The target is a nuclear transport factor 2 family protein from Variovorax.

Target sequence: MLPVHVVQRQFEAYNAHDLSAFLETYAENAELYRAPSTEPVASGKAAISELYATKVFAVKSHRAELLSRMVCGTKVVDHERVFGLRERPFEVVAVYHMANGLIERVWIFPEE

Starting nanobody, numbered sequentially along the chain: QVQLVETGGGLVQAGGSLRLSCAASGSIDIIKTVGWFRQAPGKEREFVATIIRISGSTYYADSVKGRFTISRDNGKNMVYLQMHSLKPEDTAIYYCAAATVITVDRIRLYKYWGQGTQVTVSS

Predicted starting complex, target first:
């Protein structure tokens, strides 16, 4: 499956509030980073599951809009606007790295 | 920063039980994950159990699943490892460790460590 198709499935699962489908797009060794930190916010699929279950999928109003997307080899870059998680909508840039047809790394860059 | 102190180690007969305690002090609000690791003579330090502070979810190494239980108190400064059905191969120094990120068995991400407590299981 092409990198862009995997990231699109993850995005659709996010907006469908389907944590199981969301996690199926992630590798077991996946790591999530939030810039500028060089330490992962969550390391391993179980940790990613804990983070998203408690901070995102617990919020019934959460959703994201895809504003633009770039594809470069094994990388997909999504500029998103996120709703429901804070008092006001906010934007992020997410960089996804694919390995073996799954998301292996995500770097989140906040707009500030 | 964060200090961790383990207690409860000792000598126990095979088939017996022990409960280890880990007291956390200092800047404990930054802790996201607490785990137990162990190191037997001549071996590398290995994962035993982890508890995620925000969710209370627990995870175990296959070798201890069903025999060990990690738990925490309501005050968030104490973590326990209840060990049942102990075997001689459980003999090791047991370490409490803490991470400021969510992780399970990624030892490199555990930044704070206690001094360890010896558990010896006689046959």
């Amino acid at each position: 499956m092409l990198p862009v198709h995997v990231v699109q499935r993850q995005f659709e699962a996010y907006n469908a509030h389907d944590l199981s489908a969301f996690l199926e797009t992630y590798a077991e060794n996946a790591e999530l980073y939030r810039a500028p930190s060089t330490e992962p916010v969550a390391s391993g699929k179980a940790a990613i599951s804990e983070l998203y279950a408690t901070k995102v999928f617990a919020v019934k109003s959460h959703r994201a809009e895809l504003l633009s997307r770039m594809v470069c080899g094994t990388k997909v870059v999504d500029h998103e606007r996120v709703f429901g998680l804070r008092e006001r909508p906010f934007e992020v840039v997410a960089v996804y790295h694919m390995a073996n047809g799954l998301i292996e790394r995500v770097w989140i860059f906040p707009e500030e | 920063q964060v200090q961790l102190v383990e207690t409860g180690g000792g000598l126990v007969q095979a088939g017996g039980s022990l409960r280890l305690s880990c007291a956390a002090s200092g800047s404990i609000d930054i802790i996201k994950t607490v785990g137990w690791f162990r190191q037997a003579p001549g071996k590398e330090r290995e994962f035993v159990a982890t508890i995620i502070r925000i969710s209370g979810s627990t995870y175990y190494a296959d070798s201890v699943k069903g025999r060990f239980t990690i738990s925490r108190d309501n005050g968030k400064n104490m973590v326990y490892l209840q060990m049942h059905s102990l075997k001689p191969e459980d003999t090791a120094i047991y370490y409490c460790a803490a991470a400021t990120v969510i992780t399970v068995d990624r030892i490199r991400l555990y930044k704070y460590w206690g001094q360890g407590t010896q558990v010896t299981v006689s046959s």

All structures and binding effects described here are computed, and none has been measured.

The first variant makes the edit I54->Y in the nanobody's CDR2, and predicted affinity increases sharply. The starting design has no reliable placement on the target. With Y54 it settles against a helix, where the tyrosine hydrogen bonds to the target's E50 and T54 and lies against its K55. A ring tipped with a hydroxyl plausibly suits this surface, which mixes polar groups with stretches of hydrocarbon. This variant becomes the current lead.

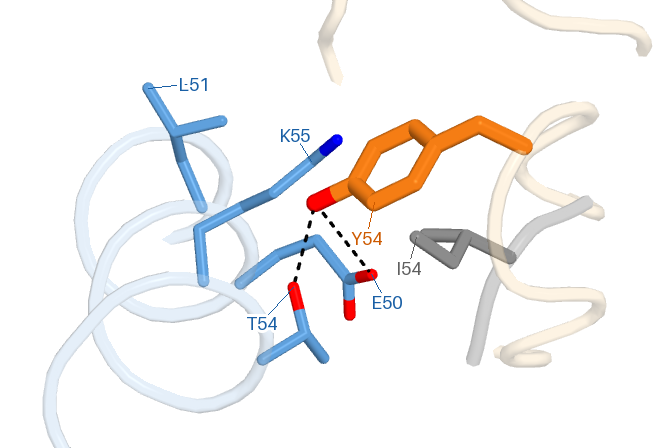
I54->Y near target E50, L51, T54 and K55, with the old side chain in gray, the new one in orange and target residues in blue. The close-ups each come from a single predicted structure, whose polar contacts are dashed; the text counts only contacts that most of the models share.

S57->R, also in CDR2, is expected to reduce affinity severely. In the current lead, S57 hydrogen bonds to target E50. Arginine might seem a natural partner for a glutamate, but with it the complex can no longer be modelled with confidence. The long side chain may not fit where serine does. S57 stays.

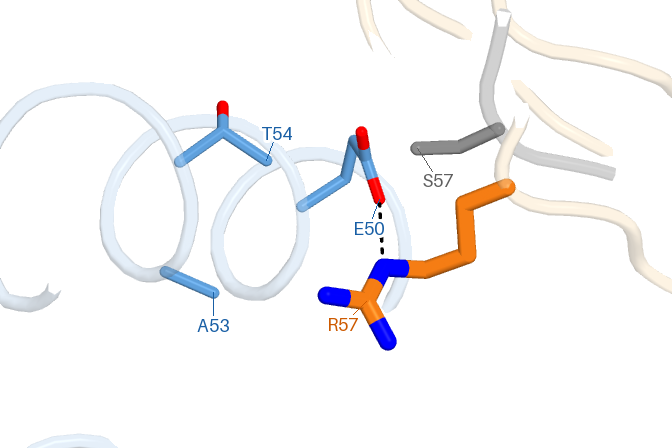
S57->R shown with target E50, A53 and T54.

With Y59->N in CDR2, computed binding goes far down. Y59 both hydrogen bonds to target E50 and rests against it, whereas the asparagine variant has no dependable binding position. Asparagine can still make hydrogen bonds, but it probably lacks the reach and broad face of the ring. The edit is dropped.

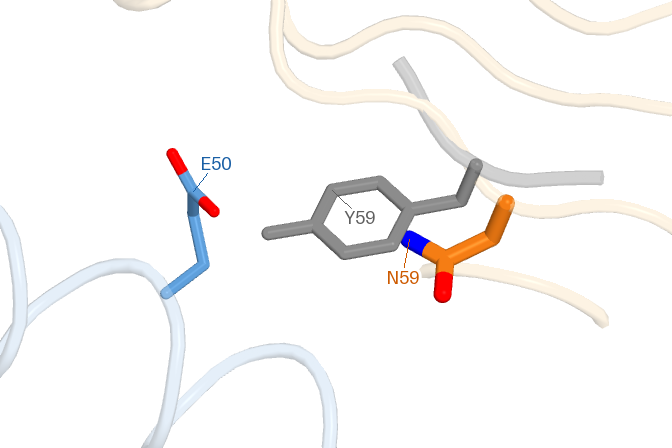
Y59->N beside target E50.

In CDR3, the predicted effect of T100->D is strongly negative. T100 only grazes E39, in a target loop, yet aspartate here leaves the placement of the whole nanobody uncertain. Repulsion between neighboring carboxylates is a reasonable guess, although a change in the shape of CDR3 could also contribute. The current lead keeps T100.

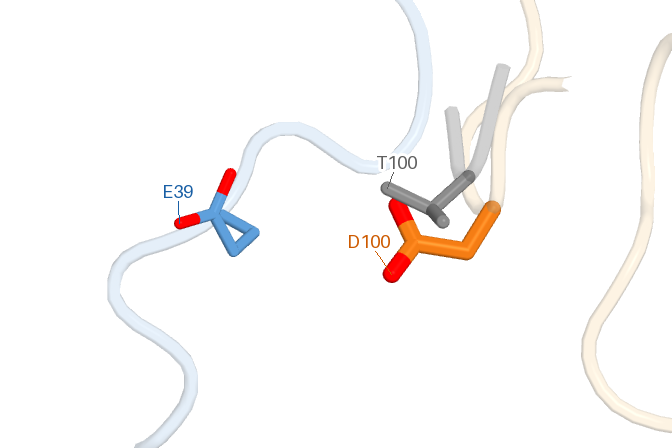
T100->D beside target E39.

Back in CDR2, S57->K is predicted to be very harmful. As with arginine, the serine's hydrogen bond to target E50 gives way to a complex with no well-defined arrangement. Both long, positive side chains fare badly, which suggests that a nearby opposite charge cannot make up for a poor fit. Serine is retained.

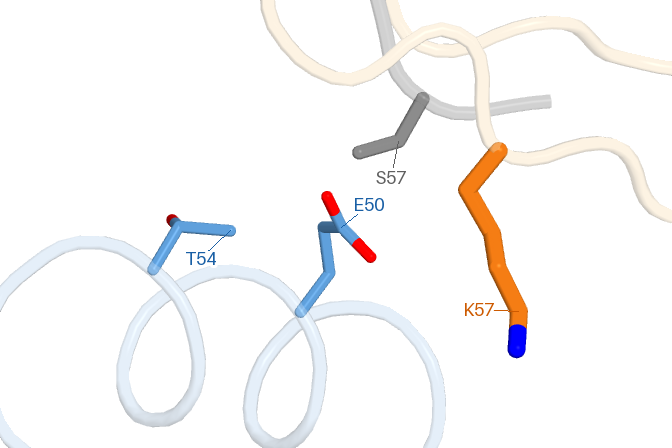
S57->K shown with target E50 and T54.

For Y59->R, predicted affinity decreases steeply. The tyrosine's hydrogen bond and close contact with target E50 are again replaced by an unresolved binding position. Arginine has the length that asparagine lacks, so reach alone seems insufficient, and the aromatic ring is probably what matters. Y59 remains.

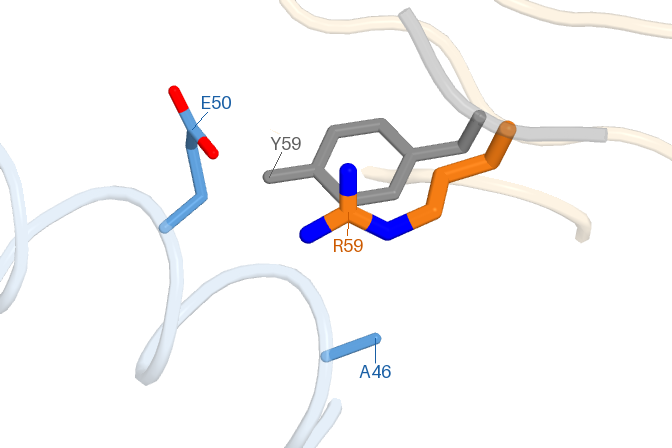
Y59->R shown with target A46 and E50.

The CDR3 edit V101->P is expected to enhance affinity. Proline sits against target P40 just as valine does, so the visible differences lie elsewhere. The neighboring nanobody residue I102 gains contact with target E50 and L51, while Y54 loses its hydrogen bond to E50. The edit may adjust the loop's backbone so that I102 seats better against the helix. P101 joins Y54 in the current lead.

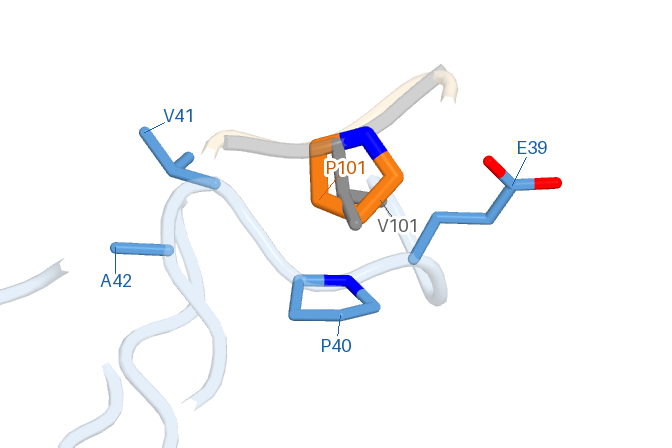
V101->P shown with target E39, P40, V41 and A42.

Next comes I102->T in CDR3, and computed binding goes down a long way. I102 does two jobs: its backbone hydrogen bonds to the backbone of target strand residues V41 and S43, and its side chain nestles among A42, A47, E50 and L51. Threonine keeps the backbone pairing but loses A42 and L51. Elsewhere, nanobody Y54 loses its hydrogen bond to target T54, and nanobody R106 trades one with target S43 for one with the backbone of E28. A shorter, more polar side chain probably fills this largely hydrophobic site poorly, and I102 is kept.

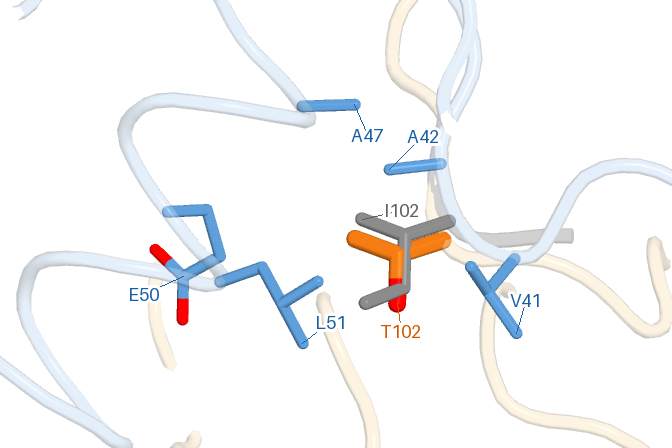
I102->T among target V41, A42, A47, E50 and L51.

I52->F in CDR2 is predicted to be helpful. Isoleucine contacts only E50 on the target, while the phenyl ring also covers A46 and A47, whose small side chains likely leave room for it on the helix.

The surrounding CDR2 contacts rearrange too. The backbone of S55 gains a hydrogen bond to target E50, and Y59 comes to rest on target A46. S57 and Y59 lose their hydrogen bonds to E50, and Y54 now leans on target T54 without hydrogen bonding to it. Those particular bonds therefore seem dispensable in this arrangement. F52 is carried forward.

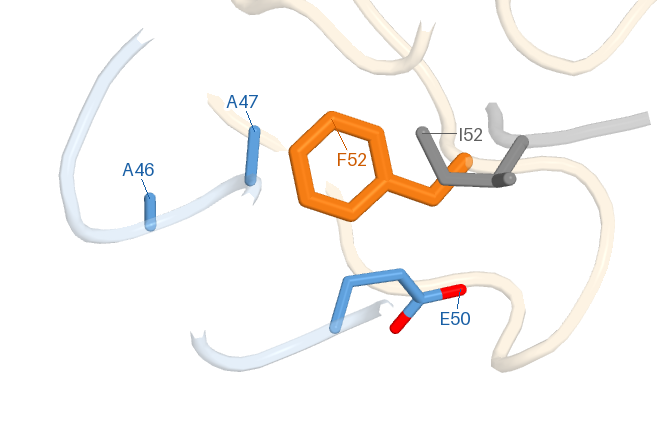
I52->F shown with target A46, A47 and E50.

Y54->H in CDR2 leaves predicted affinity essentially unchanged. Tyrosine lies against target T54 and K55, whereas the smaller histidine keeps only T54, and nanobody F52 slips away from target A47. Neither lost contact appears to matter much here. The current lead stays with Y54.

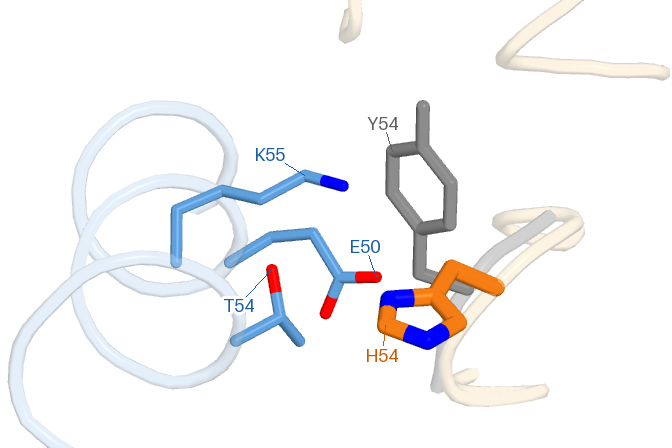
Y54->H shown with target E50, T54 and K55.

The predicted effect of L109->F, in CDR3, is negative. Leucine rests on target P40, and phenylalanine keeps that contact while adding S43. However, nanobody P101 shifts from target V41 to P40, F52 loses target A47, and Y54 loses target T54. The larger ring may nudge the nanobody out of its preferred seating, costing more than it adds. L109 is retained.

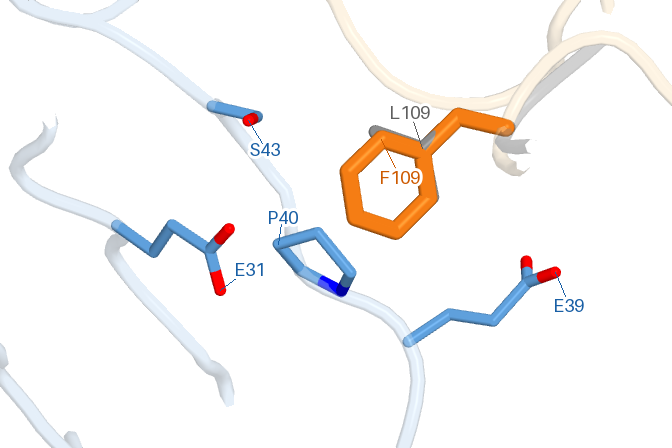
L109->F shown with target E31, E39, P40 and S43.

I102->R in CDR3 is expected to reduce affinity. Arginine preserves the backbone pairing with target V41 and S43, and it contacts A42 as well as the A47, E50 and L51 that isoleucine touches. But its positive charge ends up close to target K55, which also loses contact with nanobody Y54. The long hydrocarbon stem may stand in partly for isoleucine, explaining a milder loss than with threonine, while the charged tip is likely repelled. The edit is not kept.

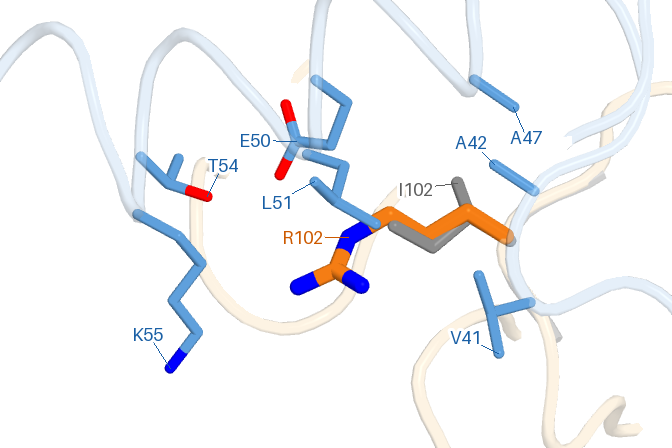
I102->R among target V41, A42, A47, E50, L51, T54 and K55.

One variant combines T33->S and V34->M in CDR1, Y54->I in CDR2 and V104->I in CDR3, and the set is predicted to be harmless but no improvement. Neither CDR1 position touches the target consistently, before or after. I54 keeps the contact with target T54 and gives up K55. V104 brushes target S43 and A46, and I104 brushes only A46. These look like peripheral changes, though opposing effects could be cancelling out. None is carried forward from this variant.

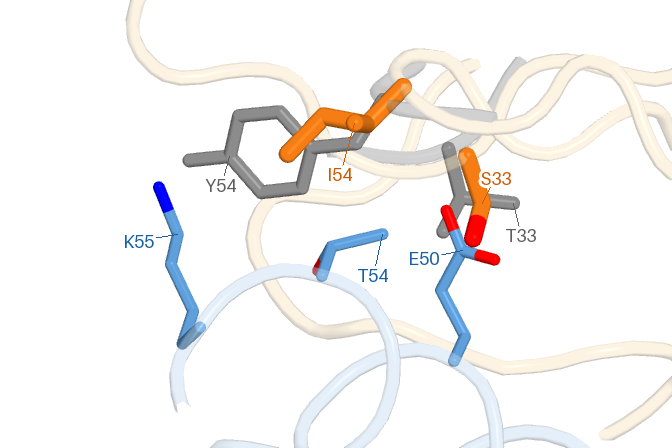
Y54->I and T33->S, with target E50, T54 and K55 drawn.

With I102->P in CDR3, predicted affinity decreases drastically. Proline has no backbone NH to donate, and the hydrogen bond to target V41 disappears, leaving the one to S43. Its ring touches target A42, A47 and E50 but falls short of L51, and nanobody Y54 loses target K55. The edit probably damages both of isoleucine's jobs at once. Threonine also misses L51, which points to that contact as an important one. I102 stays.

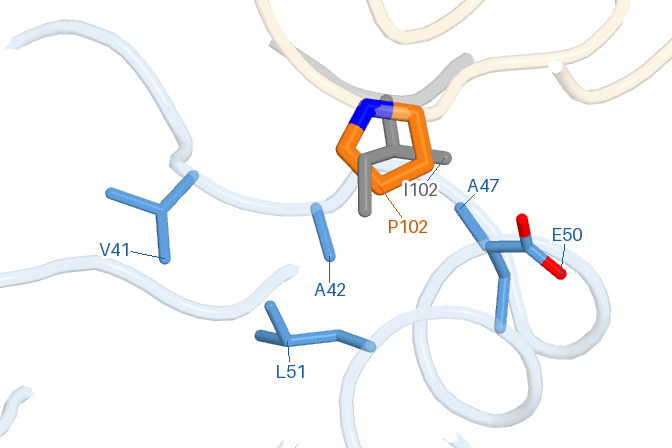
I102->P among target V41, A42, A47, E50 and L51.

Computed binding goes up when R53->V, Y54->I and S57->G in CDR2 are combined with P101->A in CDR3. Nanobody position 53 makes no lasting target contact in either form. I54 holds target T54 but not K55, and G57 gives up the serine's faint touch on E50. A101 only skims target P40 and V41, where proline sits firmly against V41, and nanobody F52 loses target A47.

The contacts do not explain the gain, and no single edit can be credited. All four enter the current lead. This returns position 54 to its original isoleucine, so the tyrosine that helps so much at first is not required in this background.

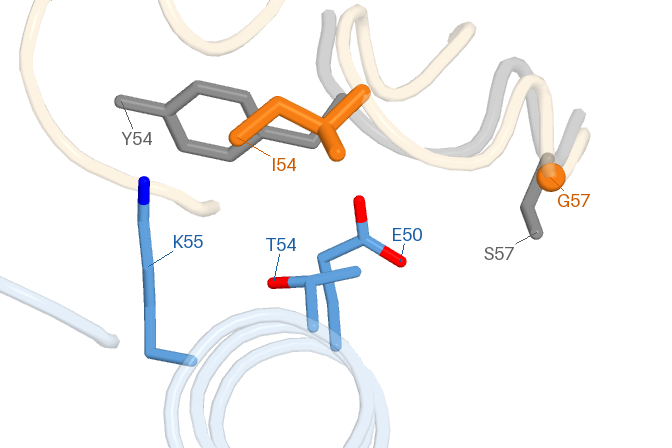
Y54->I and S57->G, with target E50, T54 and K55 drawn.

S55->I in CDR2 is predicted to be highly harmful. S55 hydrogen bonds to target E50 through both its backbone and its hydroxyl. Isoleucine loses these bonds and simply presses against target E50 and T54, while nanobody F52 regains target A47. The added nonpolar contact apparently cannot replace a close polar fit with the glutamate. The current lead keeps S55.

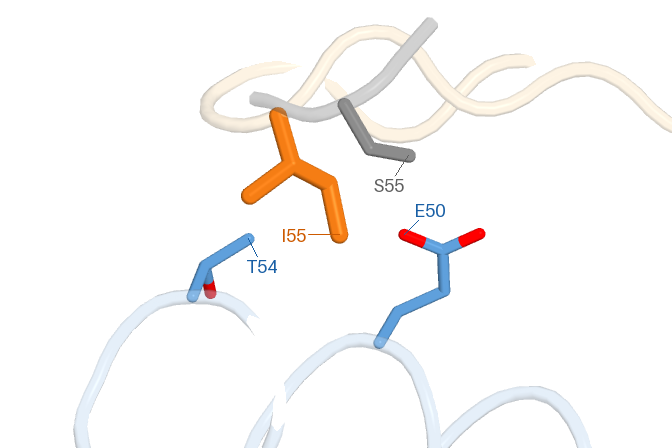
S55->I shown with target E50 and T54.

In CDR3, R106->K has a neutral predicted effect. Arginine forms a salt bridge with E31 on a target strand, while lysine comes only into light contact with E31 and S43. Either the bridge contributes little or a positive charge in the vicinity is enough. R106 stays in place.

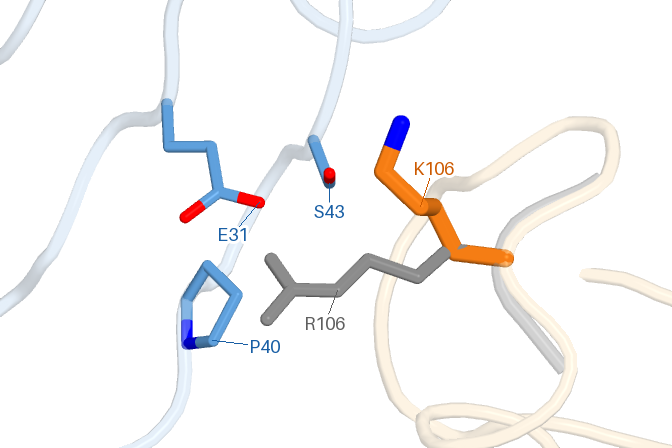
R106->K shown with target E31, P40 and S43.

S55->H in CDR2 is expected to reduce affinity greatly. Histidine retains the backbone hydrogen bond to target E50 but loses the one from the side chain, and its ring lies against target E50, A53 and T54. Nanobody F52 again picks up target A47. Taken with the isoleucine result, this suggests that the backbone bond is not enough and that serine's hydroxyl, its small size or both are needed. The edit is discarded.

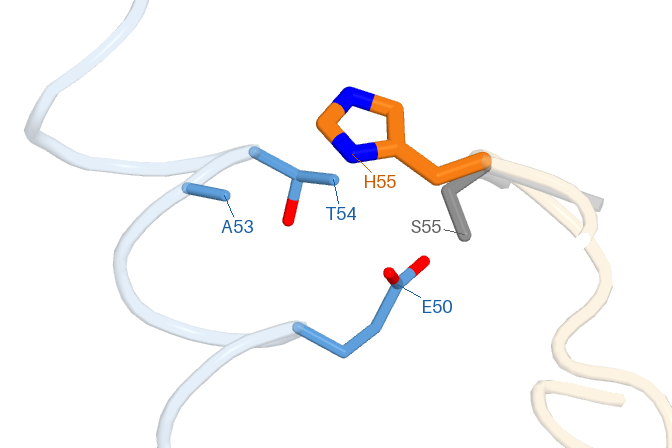
S55->H shown with target E50, A53 and T54.

For I54->Q in CDR2, computed binding stays about level. Glutamine rests against target T54 just as isoleucine does, so this contact seems indifferent to polarity once the rest of the interface is in place. The current lead keeps I54.

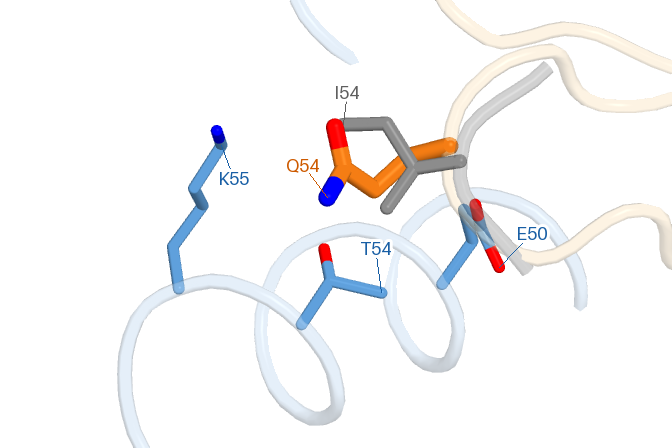
I54->Q shown with target E50, T54 and K55.

The best design overall differs from the start by I52->F, R53->V, S57->G and V101->A. Its predicted affinity is far higher, and its interface is modelled with confidence.

Final sequence: QVQLVETGGGLVQAGGSLRLSCAASGSIDIIKTVGWFRQAPGKEREFVATIFVISGGTYYADSVKGRFTISRDNGKNMVYLQMHSLKPEDTAIYYCAAATAITVDRIRLYKYWGQGTQVTVSS

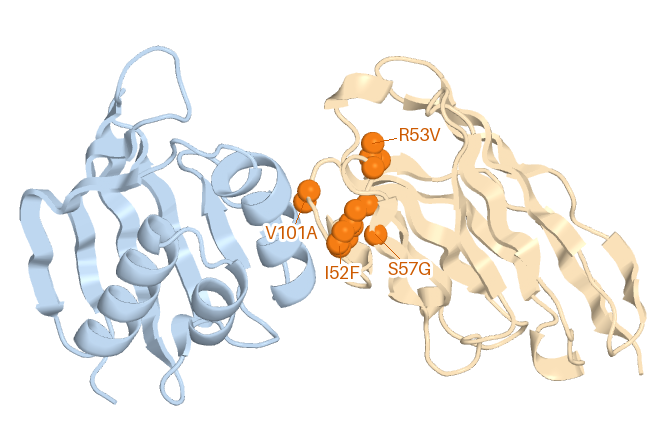
The whole final complex, with the target in pale blue, the nanobody in pale orange and the side chains that differ from the start as orange spheres.

Against this target, the predictions favor a binder that pairs with the strand at V41 and S43 while covering the helix around E50. Nanobody position 102 links the two. It does best with an uncharged hydrophobic side chain that reaches target L51 and a backbone free to hydrogen bond, as isoleucine provides. In CDR2, the favored residues are a small serine at 55 to hydrogen bond with target E50, and aromatic rings at 52 and 59 over target A46, with F52 also against E50. Position 57 fares best small, while 54 accepts varied side chains against target T54 in the later designs.

Elsewhere in CDR3, leucine at 109 suits target P40 better than phenylalanine does. R106 and K111 form salt bridges with target E31 and E39, although lysine serves equally well at 106 and position 111 is untested. The predictions argue against an acid at 100 near target E39, a positive charge at 102 near target K55, threonine or proline at 102, and bulky residues at 55. They also disfavor reaching for target E50 with arginine or lysine at 57, or giving up the ring at 59.